The starting design is a nanobody that is modelled lying along a helix of the SsgA family sporulation/cell division regulator from Streptacidiphilus neutrinimicus.

Target: MVLEDRVTVTVHSETSGRFSLLCTLRYSPADPYAVQLLFPRLVAHTKPNAWSFSRELLTAGLEGPAGLGDVRVRPAADDQVAMTLYGKNGTATLTVNADRLRSFLLLTQGAVPPGTESRLIDWDLLSEQLSSHTS

Starting binder: QVQLQESGGGLVQAGGSLRLSCAASGSISKIYYMGWYRQAPGKQRELVAAIANTGLTAYANSVKGRFTISRDNAANTVYLQMNSLKPEDTAVYYCNVKTMGSNRGYGTYWGQGTQVTVSS

Co-folded model of the target and the binder:
């Protein structure tokens, strides 16, 4: 069961200024801890960019500032949620409607309750991957 | 304070249909989520179907194509149309509603449950 919702995302770029894009929120039980934000293609025949966020981080960020590393999420003015990514070449901040994100997250939590995500992980595949790093 | 009134359960023969309703009333500012869960004896409660205030829906794999969730926003009511019912659908069905809470989070409310029994 894959969930998707179209959302308007406003990008706050140091170099490109402020602009809005129609993006897709995506949740899949195959990656049950994460929510993806899919950006539209800028060039035909290229893969769209996707940003991946912890479901727990997004949920916490709806209620107050959350995250301490390269990704931070917080409530913002005008019923928005801000997501800031810190990279080596600067920062980027995205805003999205808080109610729309909240409703999407609640549907994902109904489908895959928090605390049950591990039941969907392929532990045999993960064990193989960890073993290959030691050899 | 939010009160939930469930209706529409009962006994039906396999292949039959039922429609569940859950009306939310009281001090309601915004309902983000309305859903139906079910619990059979000796089993854990499971999601059946849910609908967000945006219209986005989710269904358990076992009910896709047979059950349809919908909502009437003016009446704060969610419906579950259950077609092609099977004995395996026998359970207590619970309405779940999540609203704007007073503590900056969600208010979560559960119905008392309504029995659905599907005979072979």
């Amino acid at each position: 069961m894959v969930l998707e919702d179209r959302v308007t995302v406003t990008v706050h770029s140091e170099t490109s200024g402020r602009f809005s894009l129609l993006c897709t929120l995506r949740y899949s039980p195959a990656d049950p801890y994460a929510v993806q934000l899919l950006f539209p293609r800028l060039v035909a025949h290229t893969k769209p960019n996707a940003w991946s966020f912890s479901r727990e981080l997004l949920t916490a960020g709806l209620e107050g500032p959350a995250g301490l590393g390269d990704v931070r999420v917080r409530p913002a003015a005008d019923d928005q949620v801000a997501m800031t990514l810190y990279g080596k070449n600067g920062t980027a901040t995205l805003t999205v409607n808080a109610d729309r994100l909240r409703s999407f997250l609640l549907l994902t939590q109904g489908a895959v309750p928090p605390g049950t995500e591990s039941r969907l992980i392929d532990w045999d595949l993960l064990s193989e991957q960890l073993s290959s790093h030691t050899s | 304070q939010v009160q939930l009134q469930e209706s529409g359960g009962g006994l039906v023969q396999a292949g039959g249909s039922l429609r569940l309703s859950c009306a939310a009333s009281g001090s309601i500012s915004k309902i983000y989520y309305m859903g139906w869960y079910r619990q059979a004896p000796g089993k854990q409660r499971e999601l059946v179907a849910a609908i967000a205030n945006t219209g986005l829906t989710a269904y358990a794999n076992s009910v896709k194509g047979r059950f349809t969730i919908s909502r009437d926003n003016a009446a704060n009511t969610v419906y579950l149309q259950m077609n092609s019912l099977k004995p395996e659908d026998t359970a207590v069905y619970y309405c779940n509603v999540k609203t704007m809470g007073s503590n900056r989070g969600y208010g979560t409310y559960w119905g008392q449950g309504t029995q659905v029994t599907v005979s072979s």

Residues are numbered sequentially along each chain, without an antibody numbering scheme. All structures and outcomes here come from computer prediction, and none is measured.

In CDR1, the binder's K30 forms a salt bridge with the target's D99, and Y32 hydrogen-bonds to the same residue. The binder's Y32, Y33 and CDR3 residue Y106 surround the target's L106. In CDR2, A52 meets the target's L107, N53 hydrogen-bonds to S103, T54 rests against R100, and L56 lies among D5, F104 and L107. Framework residue L47 covers the target's G110 and A111. Each variant is made from the incumbent, the best design so far, and compared with it.

What happens with L to N at binder position 56? Predicted affinity is far lower. Leucine lies against the target's F104 and L107, where a polar amide is probably a poor substitute. The variant has no reliable pose, so its contacts are unknown.

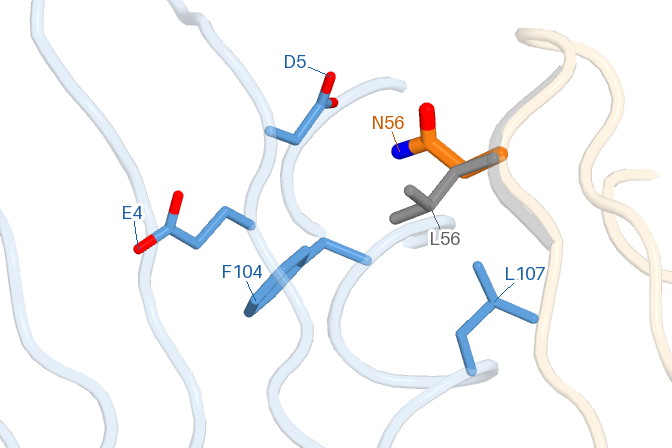
L to N at 56, overlaid on the earlier pose near target E4, D5, F104 and L107, with the old side chain gray, the new one orange and target residues blue. In every panel, a dashed line is a polar contact in that particular model; the text counts only contacts that most of the models share.

How does Y to W at binder position 33 fare? Predicted affinity falls steeply. Tyrosine touches the target's L106 and L107, whereas the tryptophan variant cannot be placed with confidence. The larger ring system may not fit.

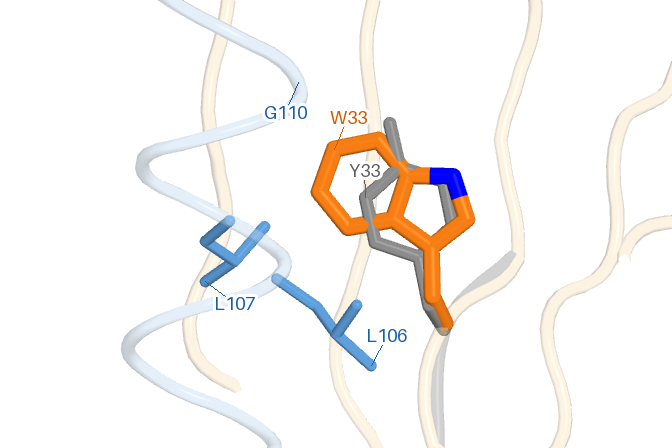
Y to W at 33, overlaid on the earlier pose near target L106, L107 and G110.

What about Y to V at binder position 106? Predicted affinity is higher, and this variant becomes the incumbent. Valine keeps the contact with the target's L106 and gives up R102. A purely nonpolar side chain may suit that leucine, though the contacts alone do not explain the gain.

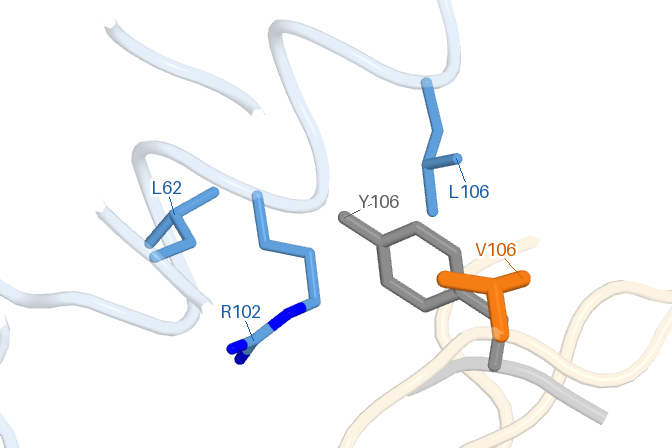
Y to V at 106, with target L62, R102 and L106.

What does K to Y at binder position 98 do? It lowers predicted affinity. This CDR3 lysine leans on the target's L106, presumably through its flexible carbon chain. A rigid ring may fit less well, but the variant's pose is too uncertain to tell.

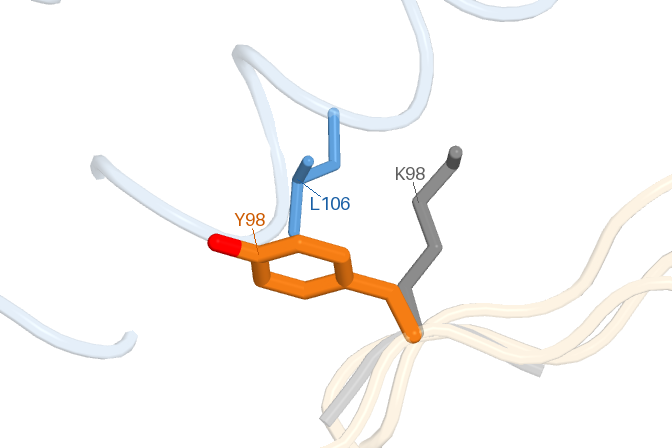
K to Y at 98, with target L106.

What if the binder takes Y to H at position 32, Y to F at 33 and N to R at 53? Predicted affinity is about the same, so the incumbent stays. H32 hydrogen-bonds to the target's D99, where the incumbent's tyrosine bonds to R102. F33 extends from the target's L106 to L107 and G110, while R53 loses the hydrogen bond to S103 and only grazes the surface. Gains and losses may cancel, but their separate effects are unknown.

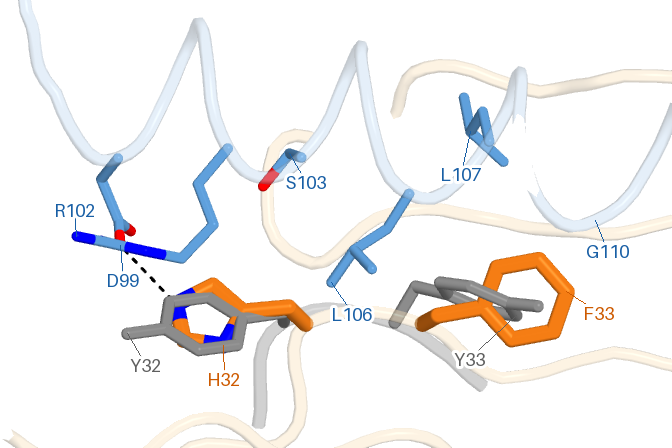
Y to H at 32 and Y to F at 33, with target D99, R102, S103, L106, L107 and G110.

How do N to D at binder position 53, T to G at 99 and V to F at 106 work together? Predicted affinity is much higher, and all three carry forward. D53 keeps the hydrogen bond to the target's S103, F106 stays against the target's L106, and binder position 99 has no lasting contact before or after. Nearby, the binder's Y33 gains the target's G110, and A58 shifts from L3 to L107. Aspartate may accept the hydrogen bond better, or glycine may relax CDR3, but no single replacement can take the credit.

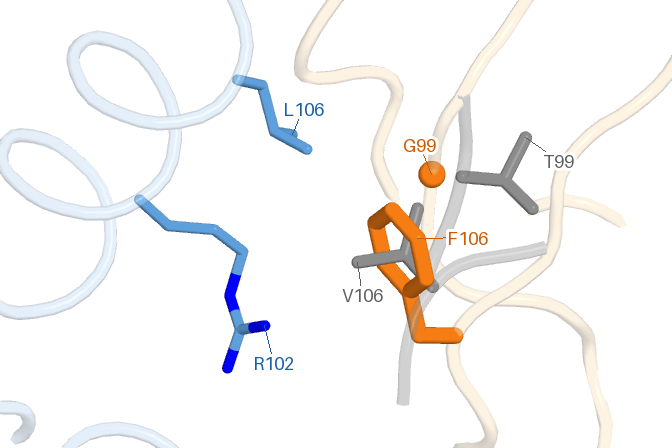
V to F at 106 and T to G at 99, with target R102 and L106.

What follows from T to S at binder position 54, L to F at 56 and T to A at 57? Predicted affinity is far lower, with no dependable pose. In the incumbent, T54 meets the target's R100, L56 meets E4, F104 and L107, and T57 is peripheral. Position 56 may need leucine's shape as well as its hydrophobicity, although any of the replacements could be responsible.

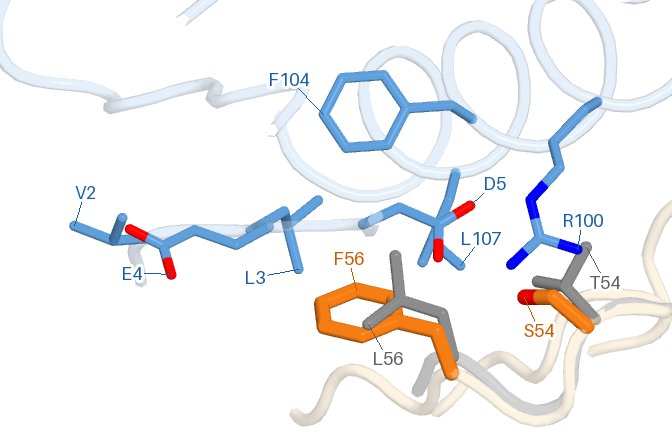
L to F at 56 and T to S at 54, overlaid on the earlier pose near target V2, L3, E4, D5, R100, F104 and L107.

What is the effect of Y to Q at binder position 33? Predicted affinity goes down. Glutamine still touches the target's L106 and L107 and adds a hydrogen bond to the L107 backbone, but it loses G110. The bond apparently cannot make up for a flat ring covering this nonpolar patch.

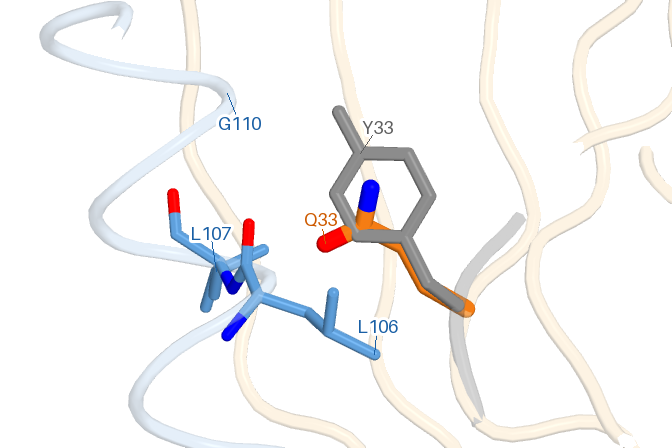
Y to Q at 33, with target L106, L107 and G110.

How about A to F at binder position 52? The result is much lower predicted affinity. Alanine only brushes the target's S103 and L107, and the phenylalanine variant finds no convincing pose. The ring is probably too bulky for the gap.

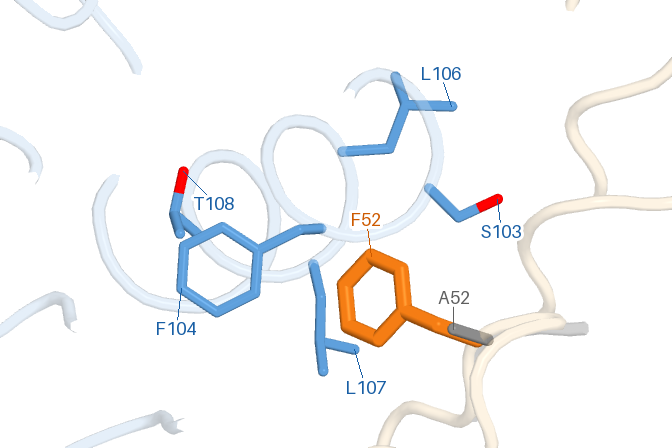
A to F at 52, overlaid on the earlier pose near target S103, F104, L106, L107 and T108.

What comes of I to E at binder position 51? Predicted affinity is lower. Both side chains make only marginal contact with the target's L107, and the binder's A52 even moves against S103, so the contacts do not explain the loss. Position 51 usually faces a nanobody's core, where a charge could unsettle CDR2.

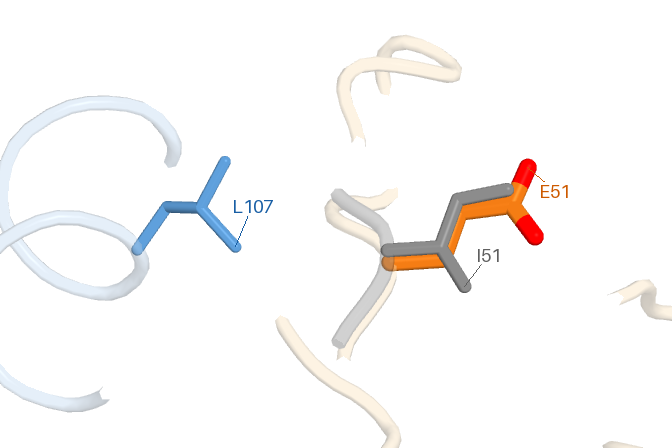
I to E at 51, with target L107.

What happens with K to I at binder position 98? Predicted affinity drops. Isoleucine touches the target's L106 just as lysine does, so the contacts offer no reason. Lysine's charge or flexibility may matter, since tyrosine also lacks both.

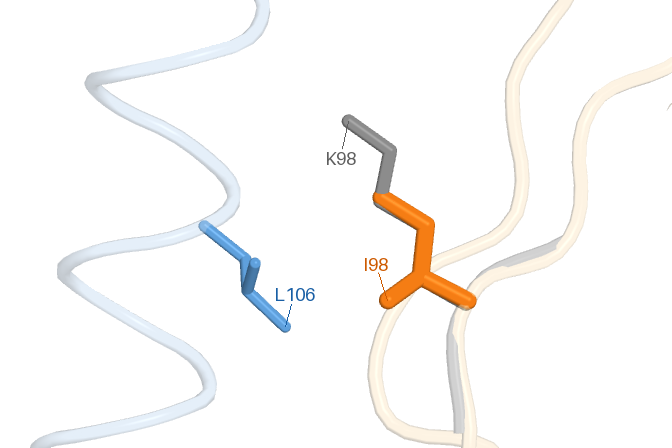
K to I at 98, with target L106.

How does Y to L at binder position 32 compare? Its predicted affinity is far lower. Leucine keeps the target's R102 and L106 but loses all contact with D99, including the hydrogen bond. The site seems to want a ring that can hydrogen-bond, which also fits the earlier variant carrying histidine.

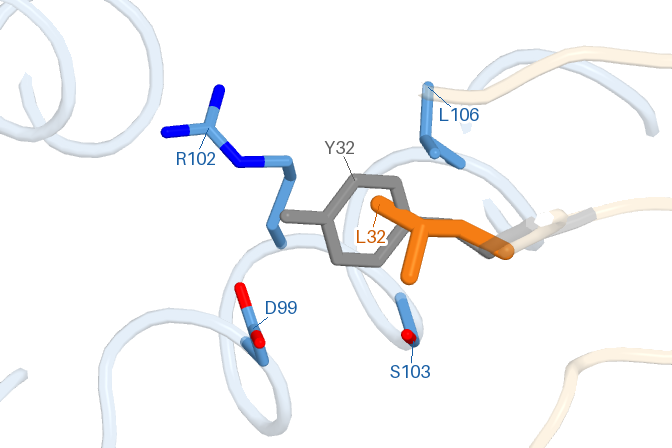
Y to L at 32, with target D99, R102, S103 and L106.

And T to L at binder position 54? Predicted affinity falls sharply. Leucine still meets the target's R100, while the binder's K30 no longer rests against D99. A larger, greasy side chain probably sits poorly between the target's charged D5 and R100.

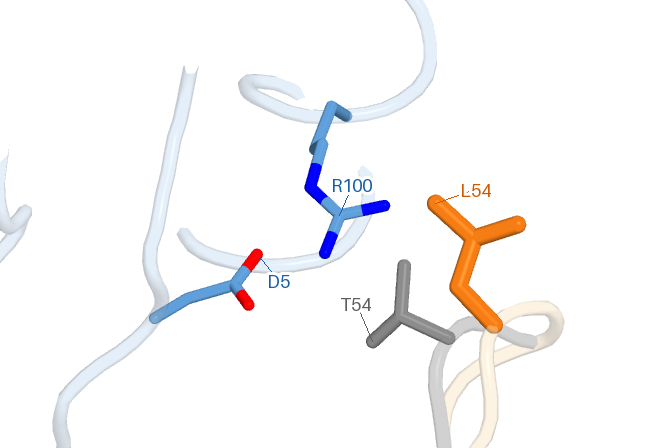
T to L at 54, with target D5 and R100.

What does A to I at binder position 52 bring? Predicted affinity rises, making this variant the incumbent. Isoleucine sits firmly against the target's S103 and L107, which alanine hardly reaches. The binder's T54 also gains a hydrogen bond to the target's D5, although K30 loses some contact with D99. Isoleucine appears to fill a space too small for phenylalanine.

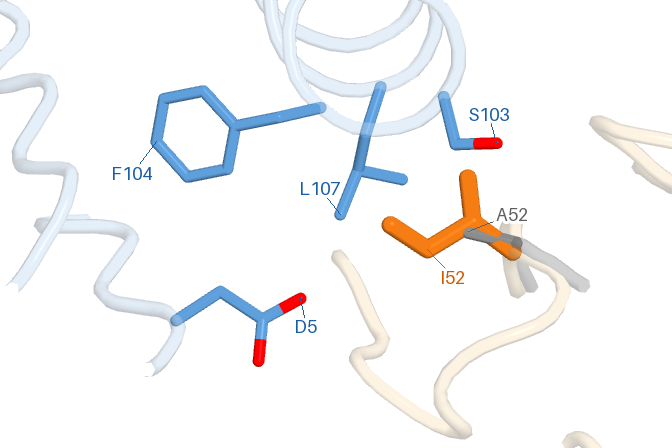
A to I at 52, with target D5, S103, F104 and L107.

What if the binder takes I to A at position 52, D to N at 53 and K to R at 98? Predicted affinity is much lower, and the incumbent stands. A52 retreats from the target's S103 and L107, and T54 loses its bond to D5. N53 retains the bond to S103, while R98 only skims the target's L106, Q109 and G110. Removing isoleucine reverses a predicted gain, but the other replacements may contribute too.

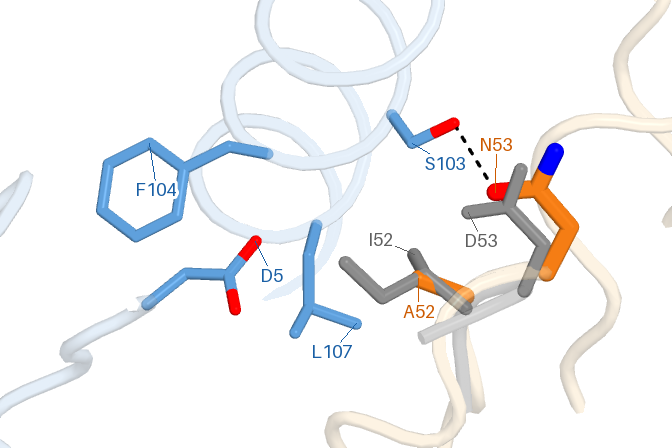
I to A at 52 and D to N at 53, with target D5, S103, F104 and L107.

The best design overall carries I52, D53, G99 and F106. Its modelled interface is confident, and its predicted affinity is far higher than at the start.

Final binder: QVQLQESGGGLVQAGGSLRLSCAASGSISKIYYMGWYRQAPGKQRELVAAIIDTGLTAYANSVKGRFTISRDNAANTVYLQMNSLKPEDTAVYYCNVKGMGSNRGFGTYWGQGTQVTVSS

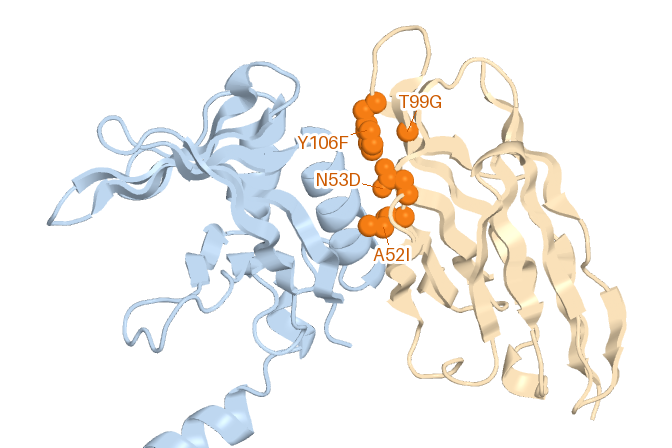
The final complex, with the target pale blue, the binder pale orange and side chains that differ from the start as orange spheres.

The predictions favor a binder that covers the target's F104, L106 and L107 with closely fitted nonpolar groups. That means isoleucine at binder position 52, leucine at 56, a tyrosine-sized ring at 33 and a hydrophobic residue at 106. Around this patch, they favor polar partners: K30 and a hydrogen-bonding ring at 32 for the target's D99, D53 for S103, and T54 for D5 and R100. They also favor keeping the binder's I51 and K98, while D53, G99 and F106 are supported only as a set. The things to avoid are oversized rings at 33 and 52, polar amides at 33 and 56, and leucine in place of the hydrogen-bonding residues at 32 and 54.